Scientist: This site on Brucella abortus shikimate kinase mixes charged side chains, glycine-rich loops and greasy patches. How does a helical minibinder satisfy them all without burying an unpaired charge?

The target sequence is: MSGTNKQTNLHRQTETIRQLLGSKVVVLVGLMGAGKSTIGRKVANMLNLPFKDADTEIETVSRMTVAELFEAYGEVEFRDLERRVILRLLDDGPMVLATGGGAYMNAETRAAIAEAGISIWINADLDVLMERVSRRQNRPLLRNSDPRGVMQRLMDERYPVYALAELHLMTRDEKKEVIAAELIEVLAAHLEKEQAASAG

The starting binder, 78 residues long, is: DDDDDDRRRRDDDDDDDDEEEREDLIDELEEYKEEVVEFLVFFFKNNDNRSKEERREIYRVAVAIMRALRQLRNRLQQ

Predicted starting complex, target first:
């Protein structure tokens, strides 16, 4: 009933994940501001796994920023490249992979993640998202816009699809270490449940 | 006694804090990059009435921001 028991559980849980994850990719999905890169890198470090961000990988292979890709080729071509990059990364596990907010909207991508990985929705309430987004002062793009309205419309459109993720994690105004430990707990329990189902 | 142990512990914590602070900043830049992309996508899905000049200006600003963020991330990663 002490902090020692929590540390022992976390160590056991990370060892369980390392034993059972195999080559699967842990894929974080969710809206901007949810903390996918922050939580994802912390989790990857705790599991001693690579951490990758899909948008960064897209920029590496294309040698263009995502904004440049969108301007030059439009959204359809960008989403097609995004899908192909994610599918390649799924073959290169194990790792923790943070995805851009729109990536999980593609059904082929969702199916590939279900086959070769484990999807986790980093879920947050609007107020949490707005606090994090407002700190970055996106003023040049937000001029003559309603950023809270934009976020609400994205939530309305995307949360039903993010809910299709295998695992759900509610983030909140809390230290990233606490949220990462909760992710580890949820992931370890999921893998143990899958192990038991396969044995039986 | 304990002060010596505390001093050694604080020194080790300072080194870990510096690396963690760098990683935190890198992760915040990646989150900011995602925000720029998502607002851009939203604008062009939901602003069909904007003129071509307005759309070009939005792209110009978004590209400038994204390039600046990439350069800063690269400096933080060495």
């Amino acid at each position: 009933m002490s902090g020692t028991n929590k540390q022992t559980n976390l160590h056991r849980q990370t060892e369980t994940i390392r034993q059972l994850l195999g080559s699967k990719v842990v894929v974080l999905v969710g809206l901007m501001g949810a903390g996918k890169s922050t939580i994802g890198r912390k989790v990857a470090n705790m599991l001693n796994l690579p951490f990758k961000d899909a948008d960064t990988e897209i920029e590496t292979v294309s040698r263009m920023t995502v904004a440049e890709l969108f301007e030059a080729y439009g959204e359809v071509e960008f989403r097609d490249l995004e899908r192909r990059v994610i599918l390649r990364l799924l073959d290169d596990g194990p790792m923790v992979l943070a995805t851009g907010g729109g990536a999980y909207m593609n059904a082929e991508t969702r199916a590939a993640i279900a086959e070769a990985g484990i999807s986790i929705w980093i879920n947050a309430d609007l107020d949490v998202l707005m606090e994090r987004v407002s700190r970055r002062q996106n003023r040049p793009l937000l001029r003559n816009s309603d950023p809270r309205g934009v976020m609400q419309r994205l939530m309305d459109e995307r949360y039903p699809v993010y809910a299709l993720a295998e695992l759900h994690l509610m983030t909140r105004d809390e230290k990233k270490e606490v949220i990462a430990a909760e992710l580890i707990e949820v992931l370890a329990a999921h893998l143990e449940k899958e192990q038991a189902a396969s044995a039986g | 006694d304990d002060d010596d142990d505390d001093r050694r512990r604080r020194d080790d914590d300072d080194d870990d804090d510096d690396e963690e602070e760098r990683e935190d900043l890198i992760d915040e830049l990646e989150e900011y990059k995602e925000e720029v992309v998502e607002f851009l996508v939203f604008f062009f899905k939901n602003n069909d009435n904007r003129s071509k000049e307005e759309r070009r200006e939005i792209y110009r600003v978004a590209v400038a921001i994204m390039r600046a963020l990439r350069q800063l991330r690269n400096r933080l990663q060495q």

Colleague: We can take it round by round, comparing each substitution with the template, the best design so far. All the structures and binding effects here are computed, not measured.

Scientist: The binder's Met66, on its second helix, rests against the target's Thr65 and Val66. Does Met66→Ile leave binding intact?

Colleague: No, it is predicted to impair binding. Isoleucine keeps the target's Thr65 but trades Val66 for Ala67, and the binder's Glu35 loses a hydrogen bond to the target's Asn138. Methionine's longer, flexible chain may fit this surface better.

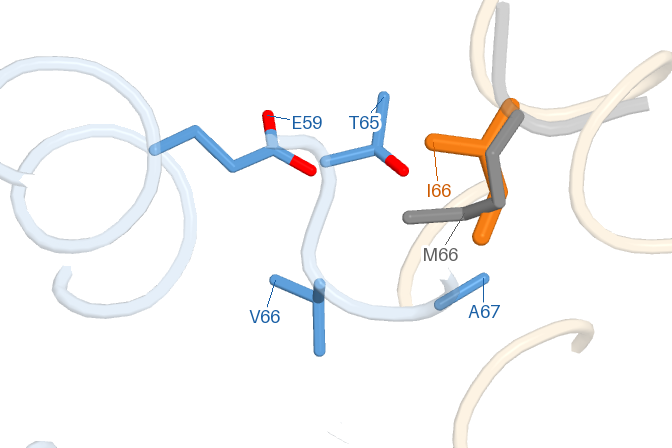
Met66→Ile, with the old side chain gray, the new one orange, and the target's Glu59, Thr65, Val66 and Ala67 blue. Throughout, dashed lines are the polar contacts of just the one model drawn; the text follows the consensus of the predictions, so the two can differ.

Scientist: Val41, on the binder's first helix, touches the target's Phe70. What would you expect from Val41→Ile?

Colleague: Expect roughly unchanged binding, so the template keeps valine. Isoleucine meets the same ring, and its extra carbon finds no new partner.

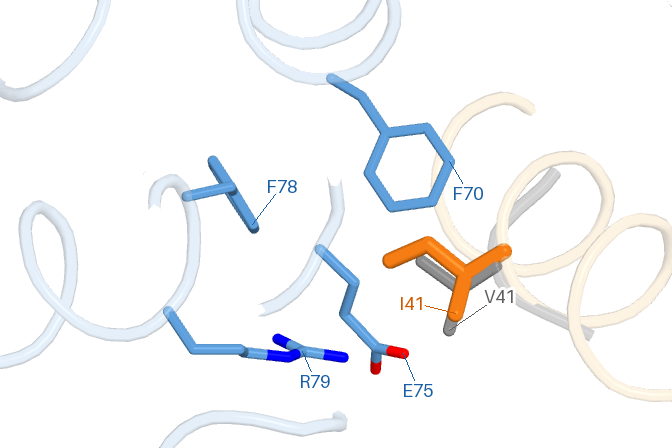
Val41→Ile beside the target's Phe70, Glu75, Phe78 and Arg79.

Scientist: Ala62, on the binder's second helix, only grazes the target's Ala67 and Leu141. Is Ala62→Tyr tolerated without loss of affinity?

Colleague: Yes, with predicted affinity about the same, and alanine stays. Tyrosine merely brushes the target's Ala67, so there seems to be room for the ring but little for it to grip.

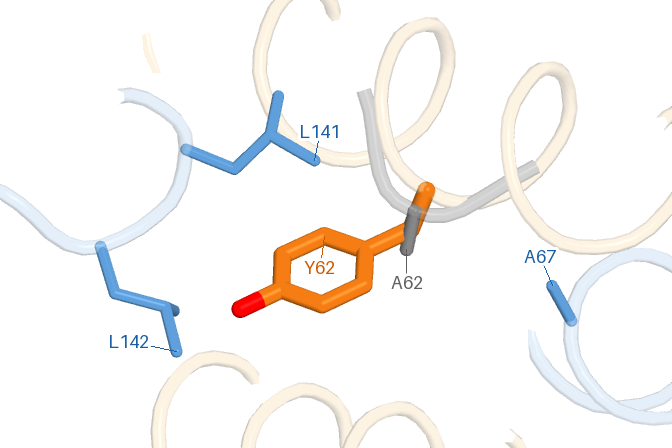
Ala62→Tyr near the target's Ala67, Leu141 and Leu142.

Scientist: The binder's Glu35 lies against the target's Met32 and Val133, forms a salt bridge with Arg136 and hydrogen-bonds to Asn138. What's the likely effect of Glu35→Arg?

Colleague: Likely a large loss in binding. No reliable bound structure emerges, so the new contacts are unknown. Presumably a positive charge facing the target's Arg136 turns attraction into repulsion.

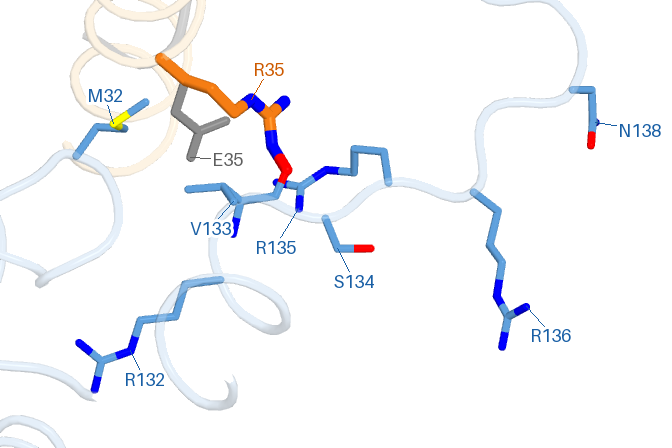
Glu35→Arg among the target's Met32, Val133, Arg136 and Asn138.

Scientist: Next door, the binder's Glu34 touches the target's Met32 and Gly100, pairs with Lys36 and hydrogen-bonds to the Gly101 backbone. Suppose Glu34→Ile were introduced. What would happen?

Colleague: Predicted binding would weaken sharply, with the binder's placement left uncertain. Isoleucine can neither balance the lysine's charge nor accept a hydrogen bond, which probably leaves those target groups unsatisfied.

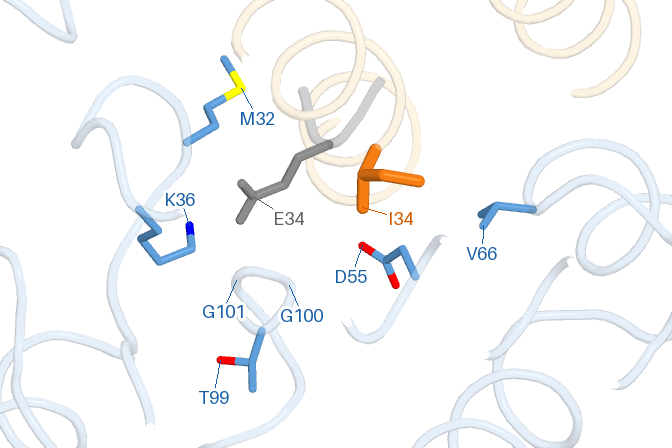
Glu34→Ile near the target's Met32, Lys36, Gly100 and Gly101.

Scientist: The binder's Arg70, in the second helix, just skims the target's Met64 and Thr65. Would Arg70→Pro be a gain or a loss?

Colleague: A predicted loss. Proline makes no lasting contact with the target. Far away, the binder's Glu23 lets go of the target's Arg41 and Asn45, though its Asp27 gains a salt bridge to the target's Lys176. Proline lacks the backbone NH that a helix relies on, so it may distort the scaffold.

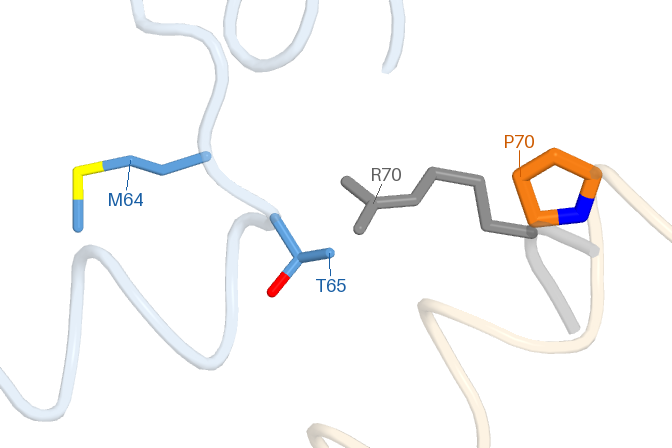
Arg70→Pro beside the target's Met64 and Thr65.

Scientist: Back on the first helix, the binder's Glu38 touches the target's Met32, hydrogen-bonds to the backbone of Gly101 and Gly102, and pairs with Arg158. Does Glu38→Leu leave binding intact?

Colleague: No, modelled binding is severely impaired, and there is no trustworthy structure to inspect. Backbone NH groups and an arginine make a natural home for a carboxylate. Leucine has similar bulk but presumably cannot replace that chemistry.

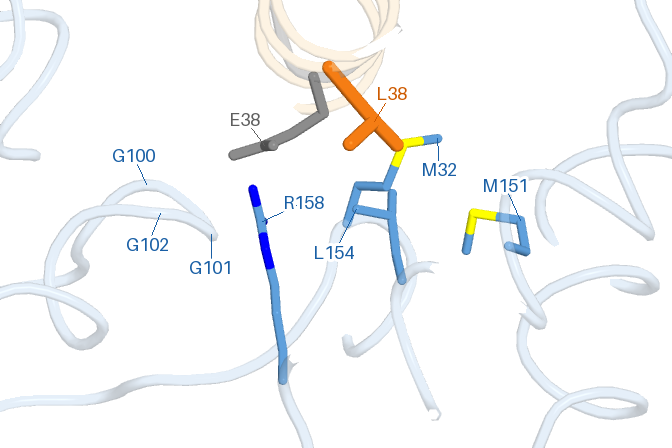
Glu38→Leu near the target's Met32, Gly101, Gly102 and Arg158.

Scientist: The binder's Lys33 hydrogen-bonds to the target's Thr56 and forms a salt bridge with Glu59. What would you expect from Lys33→Ile?

Colleague: Expect weaker binding. Isoleucine hardly reaches the target's Glu59, and both polar links disappear. This acidic patch appears to want a long, positive hydrogen-bond donor.

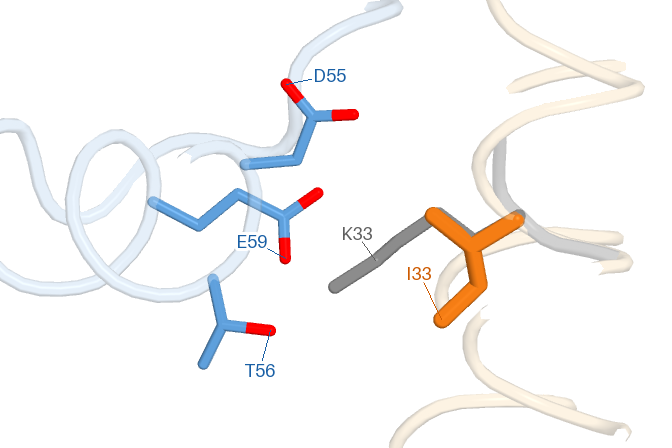
Lys33→Ile facing the target's Asp55, Thr56 and Glu59.

Scientist: Ile65, on the binder's second helix, nestles against the target's Pro140 and Leu141. Is Ile65→Phe tolerated?

Colleague: No, predicted affinity falls steeply, and the complex has no dependable arrangement. Both side chains are hydrophobic, so shape is the likelier cause. The ring may be too bulky here, though no contacts can confirm that.

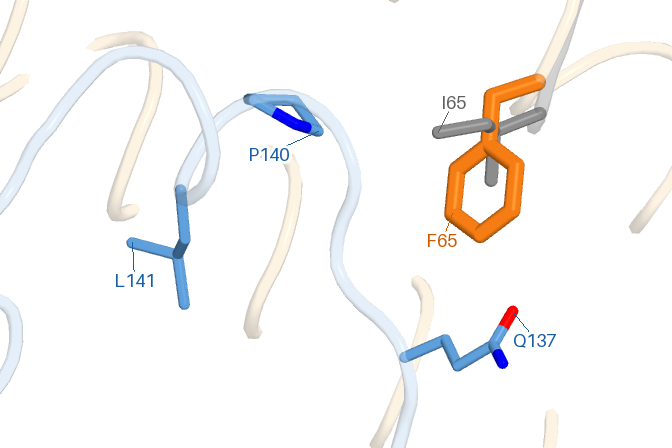
Ile65→Phe beside the target's Gln137, Pro140 and Leu141.

Scientist: The binder's Phe42 sits on the target's Val150, Arg153 and Leu154. What's the likely effect of Phe42→Tyr?

Colleague: Likely no real change in binding, and phenylalanine stays. Tyrosine still touches the target's Val150 and Arg153 and adds a hydrogen bond to that arginine, but loses Leu154. The gain and loss may cancel.

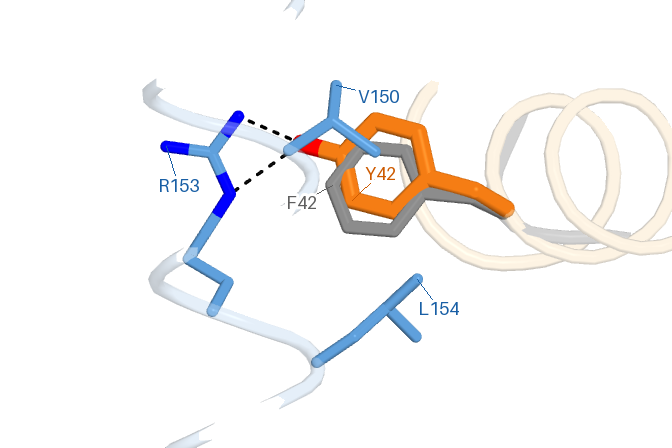
Phe42→Tyr against the target's Val150, Arg153 and Leu154.

Scientist: The binder's Tyr32 leans on the target's Arg136 and Asn138, hydrogen-bonding to the latter. Suppose we had Tyr32→Ile. What would happen to binding?

Colleague: It would probably weaken. Isoleucine only brushes the target's Arg136, and the binder's Glu35 loses its close fit against the target's Val133 and Arg136. A broad ring may cover this loop and steady the glutamate better than a short, branched chain.

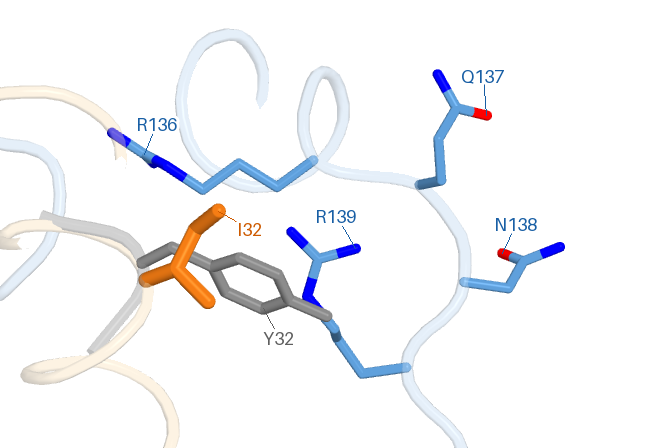
Tyr32→Ile by the target's loop from Arg136 to Arg139.

Scientist: Return to the binder's Glu34, paired with the target's Lys36 and bonded to the Gly101 backbone. Would Glu34→Arg be a gain or a loss?

Colleague: A large predicted loss, with no credible binding geometry. Arginine is polar, but it brings a like charge toward the target's lysine. Since isoleucine also fares badly, the pocket seems to need the carboxylate itself.

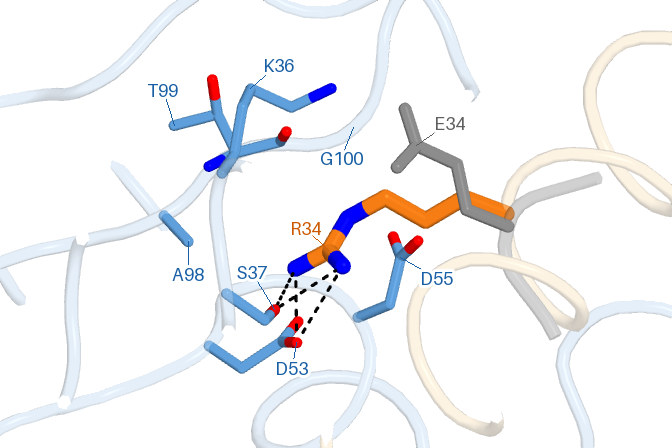
Glu34→Arg near the target's Lys36, Asp53, Asp55 and Gly100.

Scientist: The binder's Lys45, farther along the first helix, forms a salt bridge with the target's Glu75. Does Lys45→Tyr leave binding intact?

Colleague: No, computed binding is impaired. Tyrosine finds no stable partner on the target. Losing the charge pair is the simplest explanation, although the binder's Tyr32 and Glu35 also release the target's Asn138.

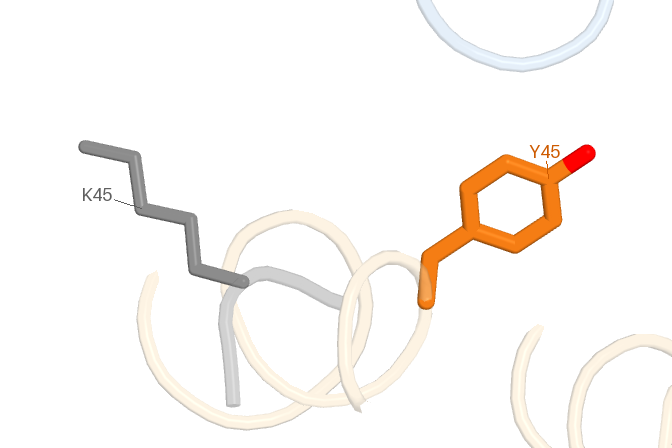
Lys45→Tyr, with the old binder laid onto the new pose and no target residue near enough to draw.

Scientist: Consider the binder's Lys33 again, with its links to the target's Thr56 and Glu59. What would you expect from Lys33→Arg?

Colleague: Expect much stronger binding, and this becomes the template. Arginine keeps both links, adds a salt bridge to the target's Asp53 and lies against Asp55. Its broad guanidinium group can engage several acids, which probably explains why it beats lysine while isoleucine falls short. Elsewhere, the binder's Arg73 pairs with the target's Glu59 and its Val37 reaches the target's Phe70. The hydrogen bonds to the target's Asn138 vanish here too, so they look dispensable.

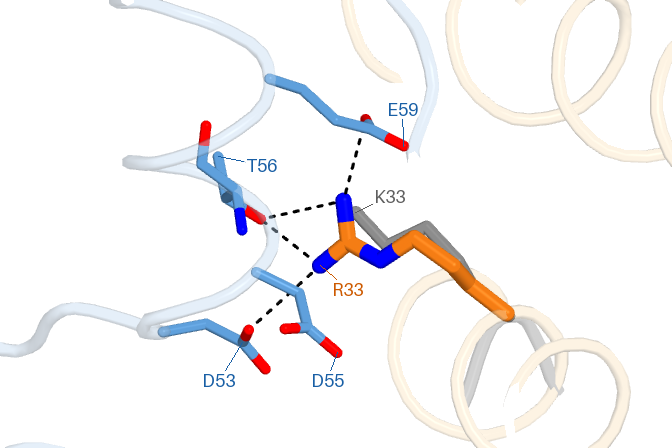
Lys33→Arg among the target's Asp53, Asp55, Thr56 and Glu59.

Scientist: In that template, the binder's Val37 touches the target's Val66 and Phe70. Is Val37→Phe tolerated without loss of affinity?

Colleague: Yes, and predicted affinity even improves, so it joins Arg33 in the template. The ring keeps both partners and reaches the target's Ala67 and Phe78, while the binder's Arg33 now touches the target's Val66. Phenylalanine seems to fill a hydrophobic hollow that valine only partly occupies.

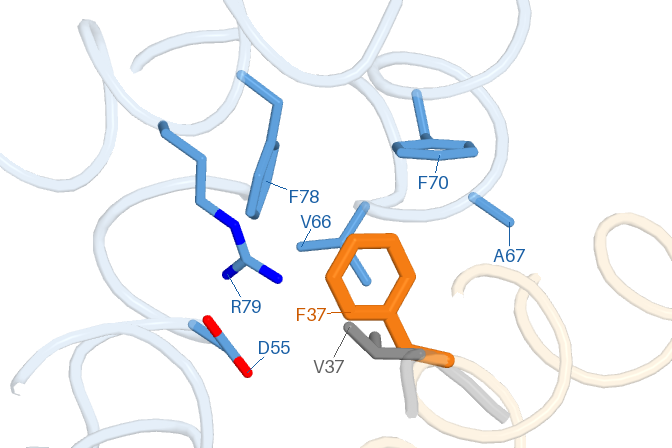
Val37→Phe among the target's Val66, Ala67, Phe70 and Phe78.

Scientist: The binder's Glu30 now hydrogen-bonds to the target's Ser37 and Thr56 and pairs with Arg41, but sits close to the like-charged Asp53. What's the likely effect of Glu30→Phe?

Colleague: Likely a loss in binding, so glutamate stays. Phenylalanine only rests against the target's Ser37. Relieving the repulsion apparently does not repay the lost hydrogen bonds and salt bridge.

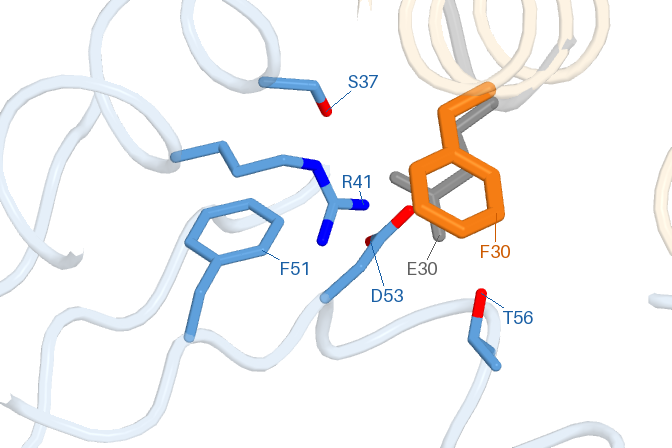
Glu30→Phe near the target's Ser37, Arg41, Asp53 and Thr56.

Scientist: Which design comes out best overall?

Colleague: The one carrying Lys33→Arg and Val37→Phe. It is predicted to bind far better than the starting binder, with a confidently modelled interface.

Its sequence is: DDDDDDRRRRDDDDDDDDEEEREDLIDELEEYREEVFEFLVFFFKNNDNRSKEERREIYRVAVAIMRALRQLRNRLQQ

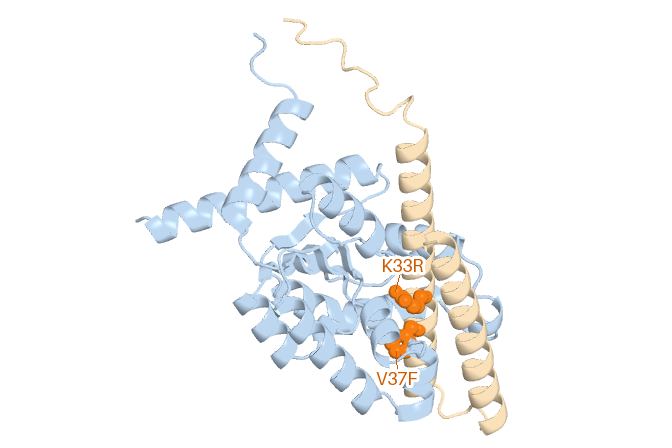
The whole final complex, with the target pale blue, the binder pale orange and the changed side chains as orange spheres.

Scientist: So what does this target want from a binder?

Colleague: The predictions favor a first helix with precisely placed charges. The binder's Glu34, Glu35 and Glu38 matter greatly, meeting the target's Lys36, Arg136 and Arg158 respectively, with Glu34 and Glu38 also bonding to the glycine loop's backbone. Binder position 33 does best with arginine against the acidic patch, while Glu30 and Lys45 are worth keeping for their charge pairs.

For packing, they favor phenylalanine at binder position 37, tyrosine at 32, either of those at 42, and valine or isoleucine at 41. The second helix does better with Ile65 and Met66 than with the replacements tried. Avoid reversing the central charges, swapping well-paired polar residues for hydrophobic ones, crowding position 65 or putting proline in the helix at 70. Extra bulk appears to pay only where the target offers a hydrophobic space to fill.